The target is the gene transfer agent protein from Thalassovita.

Target sequence: MTYALTAALQEAIYAQLTSDANLAALVDGVFDALPAGVLPQRYVQIGPEQARARSDKTGAGARHVFEVHVVGRDAGFLPVKQAAARVSDLLVDAPLPMSRGHIVSLRFSQAKATRDRSDDSRRITLRFTAQLYDS

Starting nanobody, numbered sequentially along the chain: DVQLVESGGGLVQPGGSLRLSCAASESSRNFNGMAWYRQGPGEQRELVAVIWARGREAYADSVKGRFTISRDNAKNMVYLLMSNLRPEDTAVYYCNRNIRGPWGQGTQVTVSS

All structures and binding outcomes here are computed predictions, not laboratory measurements.

## Trial 1: A58Q

The binder's A58, in the CDR2 loop, rests against target V38. Is A58Q positive, negative or neutral for affinity?

Prediction: Neutral, most likely. Q58 touches target L39 and hydrogen-bonds to the backbone of G37 and L39. Meanwhile, binder R100 loses its contacts with target E11 and Y14, which may offset the gain. The starting design stays.

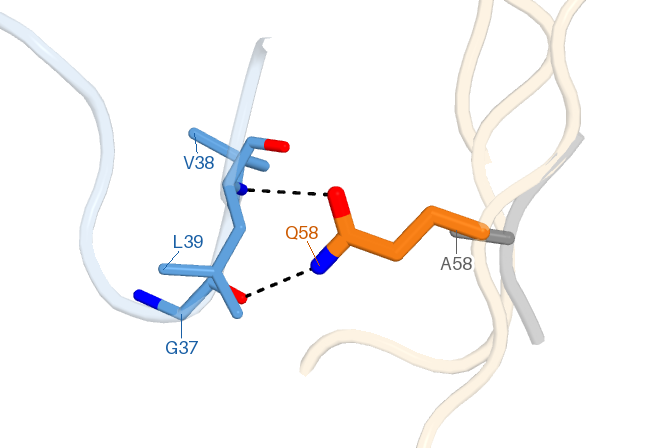
A58Q beside target G37, V38 and L39, with the old side chain gray, the new one orange and target residues blue. These views use one predicted model apiece and draw its polar contacts as dashes; some don't hold up in repeat predictions, and the text doesn't count them.

## Trial 2: W52F and R100Y

In CDR2, W52 lies against target D28, F31, V38 and P40. In CDR3, R100 forms salt bridges with target E11 and D32 and touches Y14. Are W52F and R100Y tolerated together?

Prediction: Yes, and affinity even improves, so both carry forward. F52 keeps the same partners, while Y100 only grazes target E11 and D32. A smaller ring apparently suffices and those salt bridges seem dispensable, but neither swap can be credited alone.

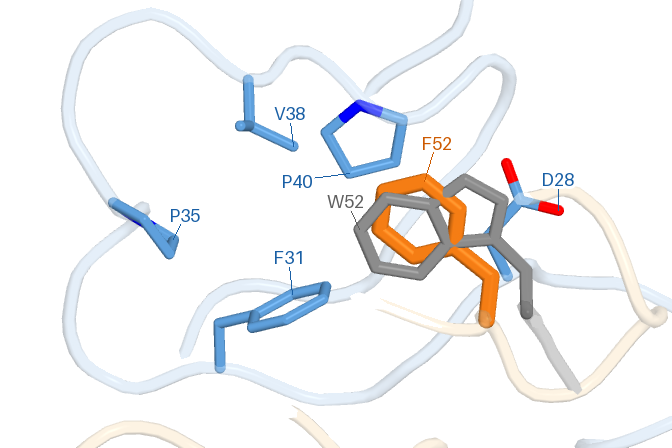
W52F among target D28, F31, P35, V38 and P40.

## Trial 3: N30D and R56L

CDR1's N30 brushes target Y14 and T18. CDR2's R56 makes a salt bridge with target D28 and a hydrogen bond to the L39 backbone. Is binding lower or higher after N30D and R56L?

Prediction: Much lower, and no reliable binding arrangement emerges. Leucine cannot make either of arginine's polar interactions, a plausible cause, though the new charge at 30 may also matter. Both are dropped.

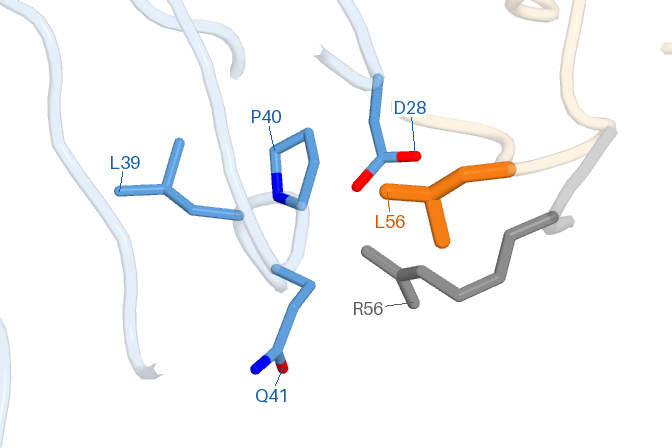
R56L near target D28, L39, P40 and Q41.

## Trial 4: N30R and N98D

Binder N30 lightly touches target Y14 and T18, while CDR3's N98 sits against target F31. How do N30R and N98D rate for affinity?

Prediction: Negative, most likely, so neither stays. R30 hydrogen-bonds to target T18 and D98 meets target Y14, but binder N32 stops packing against target V30. The new contacts may come at the expense of the existing fit.

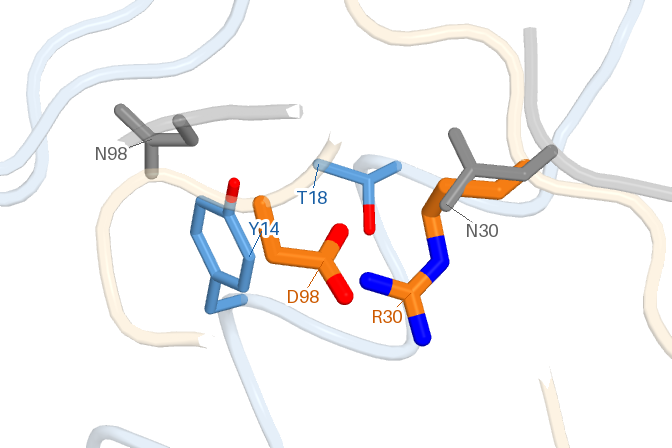
N98D and N30R near target Y14 and T18, with the old binder laid onto the new pose.

## Trial 5: A53V

CDR2's A53 nestles against target D28, and their backbones share a hydrogen bond. Is A53V tolerated without loss of affinity?

Prediction: No, affinity falls, and alanine stays. Valine keeps both interactions, and binder F31 and R54 even gain contacts with target T18 and V27, respectively. The contacts don't explain the loss, though a branched side chain may fit awkwardly here.

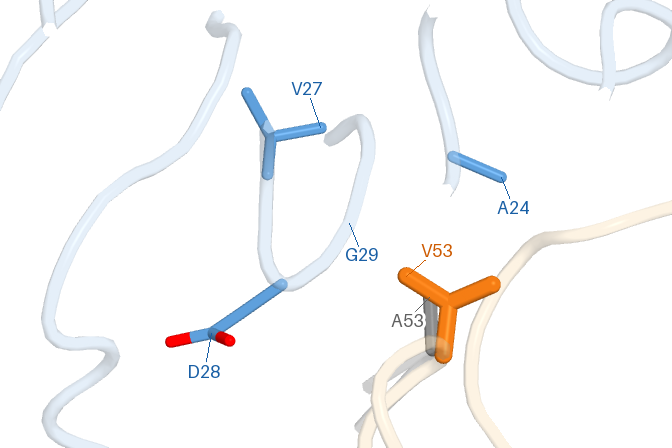
A53V beside target A24, V27, D28 and G29.

## Trial 6: N30R

Binder N30, at the fringe of target Y14 and T18, now changes alone. Does N30R lower or raise binding?

Prediction: It lowers binding sharply, leaving no convincing complex, and is discarded. Since the variant carrying D30 also fared badly, this spot may prefer a small, neutral side chain.

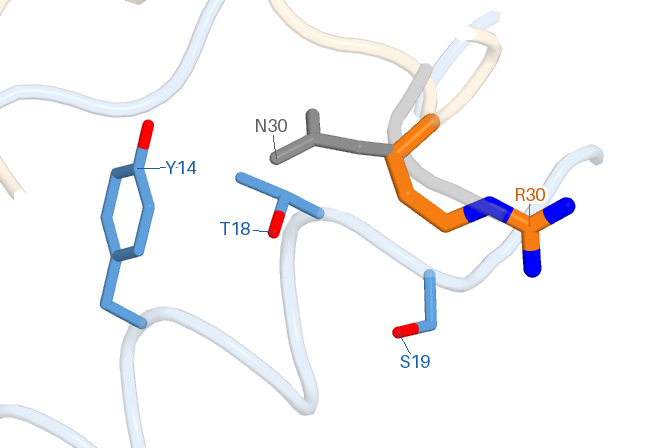
N30R near target Y14, T18 and S19.

## Trial 7: R29S

R29, in CDR1, makes only glancing contact with target T18 and S19. Is R29S positive, negative or neutral for affinity?

Prediction: Strongly negative, most likely, and the binder's placement becomes uncertain. Such faint contacts don't account for this; perhaps arginine supports the loop's shape. R29 stays.

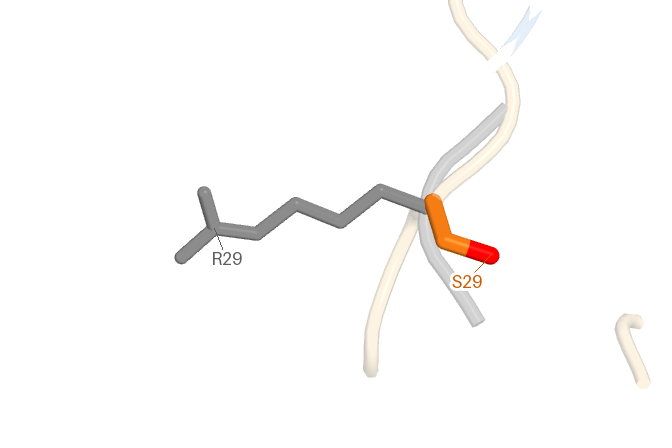
R29S, with no target residue close enough to draw.

## Trial 8: N32F and V50M

CDR1's N32 hydrogen-bonds to target Y14 and the V30 backbone, and lies against T18 and V30. CDR2's V50 has no consistent target contact. Can the binder take N32F and V50M without losing affinity?

Prediction: No, the loss is large, with no dependable pose, and both are dropped. Phenylalanine is bulkier and cannot replace asparagine's hydrogen bonds, a likely cause, although V50M could contribute.

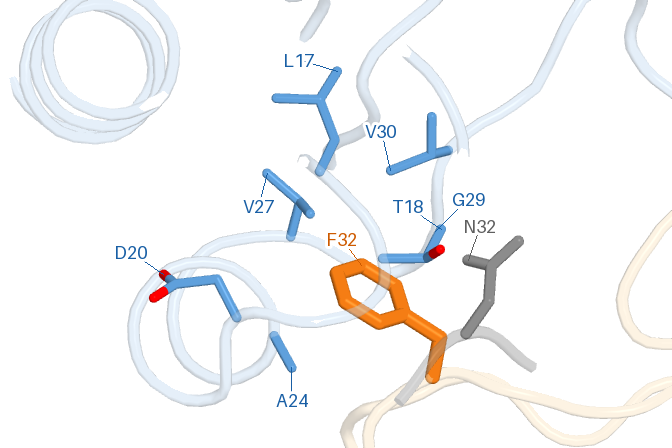
N32F among target residues including T18, G29 and V30.

## Trial 9: A53R and A58W

Binder A53 pairs backbone to backbone with target D28, while binder A58 has no steady contact in the best design so far. Is binding lower or higher after A53R and A58W?

Prediction: Far lower, with no trustworthy complex, so both alanines stay. Crowding at 53 would fit the A53V result, but tryptophan's bulk could also be responsible.

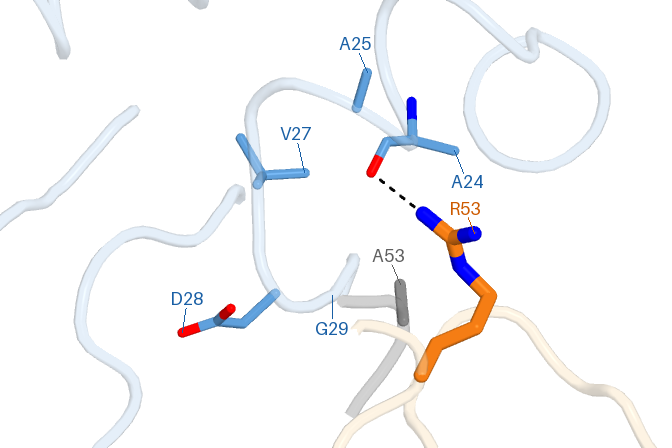
A53R near target A24, A25, V27, D28 and G29.

## Trial 10: I99F

CDR3's I99 leans on P35 in a target loop. How does I99F rate for affinity?

Prediction: Positive, most likely, and it joins the best design so far. F99 still contacts target P35. Aromatic rings often stack well against proline, so the gain may reflect a better fit to the same partner.

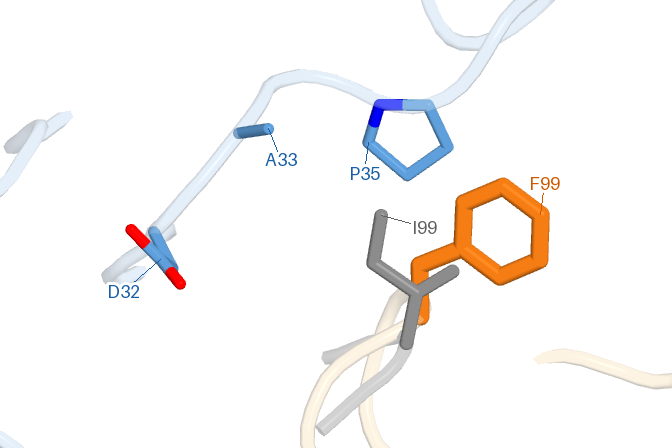
I99F beside target D32, A33 and P35.

## Trial 11: S28N

The binder's S28, in CDR1, makes no lasting contact with the target. Is S28N tolerated?

Prediction: No, affinity drops steeply, and serine stays. N28 finds no steady partner either, while binder F31 loses target D20 and A21, and binder Y100 loses target Y14. The effect looks indirect, perhaps through a shift in CDR1.

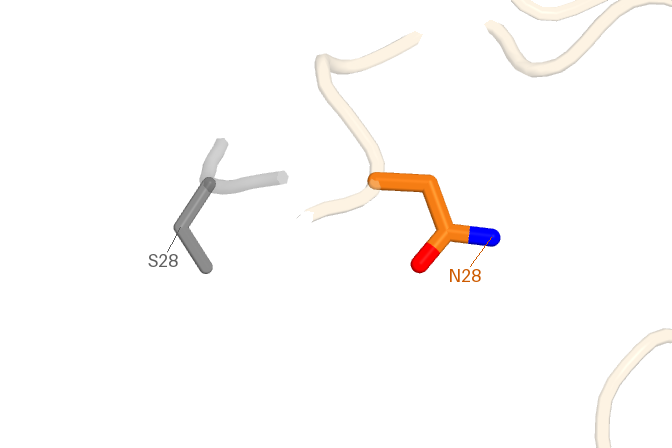
S28N, with the old binder laid onto the new pose and no target residue close enough to draw.

## Trial 12: F31W and R54H

Binder F31 shares a backbone hydrogen bond with target T18 and covers S19, D20, A21 and A24. Binder R54 lies along target A25, L26 and V27, forming a salt bridge with D28 near the like-charged R42. Do F31W and R54H lower or raise binding?

Prediction: They lower it greatly, leaving no clear pose, and neither is kept. Tryptophan may be too large for this mostly helical patch, or the shorter, largely neutral histidine may forfeit the salt bridge.

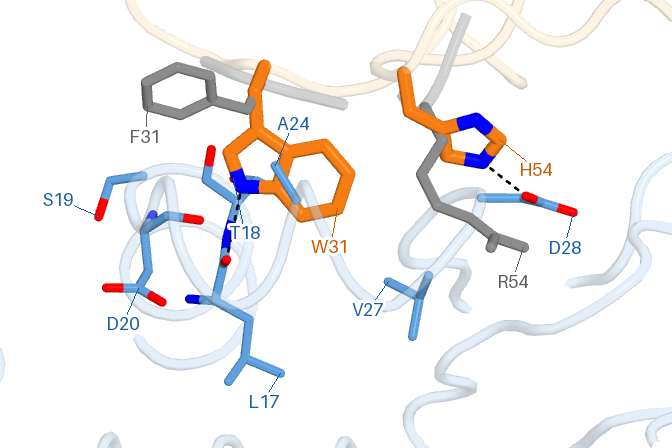
F31W and R54H near target residues including T18, S19, D20, A24 and D28.

## Trial 13: F52L

Binder F52 sits against target loop residues D28, V38 and P40. Is F52L positive, negative or neutral for affinity?

Prediction: Strongly negative, most likely, with no well-defined complex, so F52 stays. Leucine is hydrophobic too, which suggests that the flat ring shared by phenylalanine and tryptophan matters.

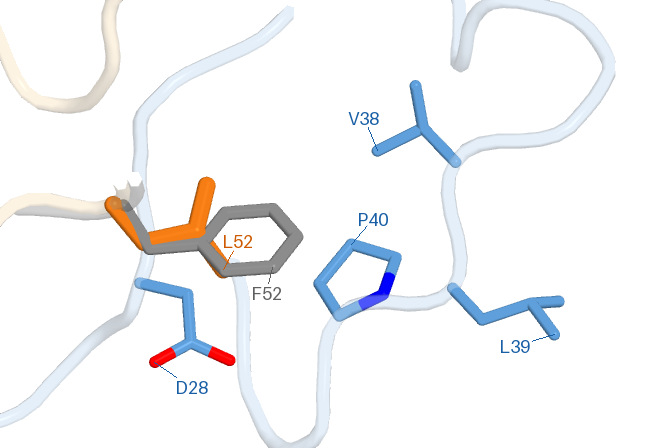
F52L laid onto the earlier design's pose, beside target D28, V38, L39 and P40.

## Trial 14: F52T

The same ring, against target D28, V38 and P40, now gives way to small, polar threonine. Is F52T tolerated?

Prediction: No, much affinity is lost, and the binder cannot be placed reliably. Threonine probably cannot span this patch, again pointing to a need for an aromatic ring. F52 remains.

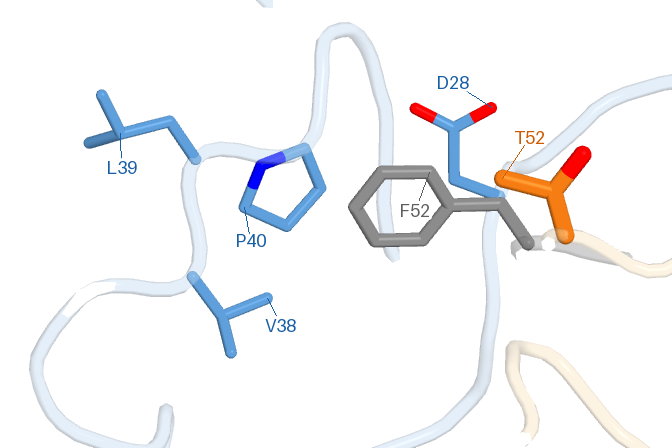
F52T laid onto the earlier design's pose, beside target D28, V38, L39 and P40.

## Trial 15: A58Q

Binder A58 lacks a steady partner in the best design so far, which carries W52F, I99F and R100Y. Is binding lower or higher after A58Q?

Prediction: Higher, and the swap is kept. Q58 again touches target L39 and hydrogen-bonds to the G37 and L39 backbone, though binder N32 and Y100 lose packing against target V30 and Y14, respectively. The same bonds brought no gain in trial 1, so their value seems to depend on the rest of the binder.

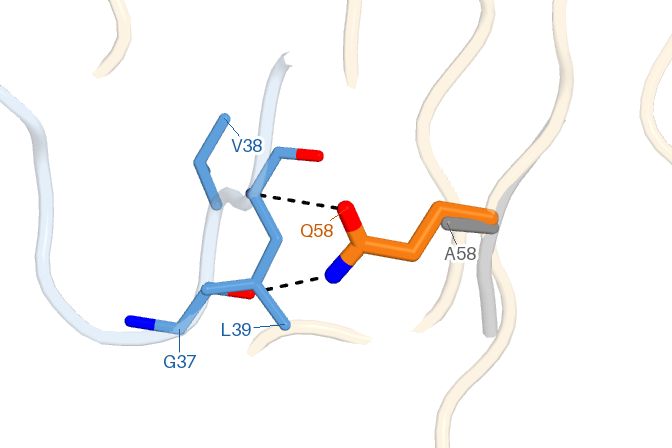
A58Q beside target G37, V38 and L39.

## What this target wants

The best design overall combines W52F, A58Q, I99F and R100Y. Its interface is confidently modelled, and it is predicted to bind far better than the start.

Final sequence: DVQLVESGGGLVQPGGSLRLSCAASESSRNFNGMAWYRQGPGEQRELVAVIFARGREQYADSVKGRFTISRDNAKNMVYLLMSNLRPEDTAVYYCNRNFYGPWGQGTQVTVSS

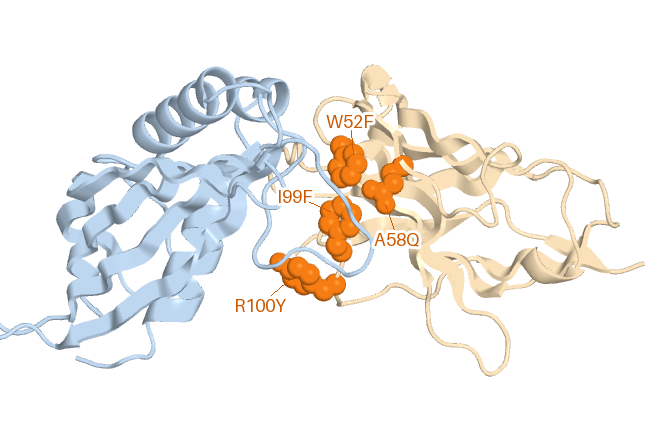
The final complex, with the target pale blue, the binder pale orange and the changed side chains as orange spheres.

The predictions favor aromatic rings against the target's long loop: binder F52 on target V38 and P40, and binder F99 on target F31, P35 and V38. The framework's hydrophobic L47 adds contact with target G37 and V38, while the binder's own F31 covers the patch around target A21 and A24.

They also favor well-placed polar groups. Binder R54 and R56 pair with target D28, binder R56 and Q58 hydrogen-bond to the loop's backbone, and binder N32 and N98 hydrogen-bond to target Y14.

They argue against enlarging binder A53, removing the ring at 52 or disturbing CDR1, where even residues with little or no target contact are predicted to be costly to change.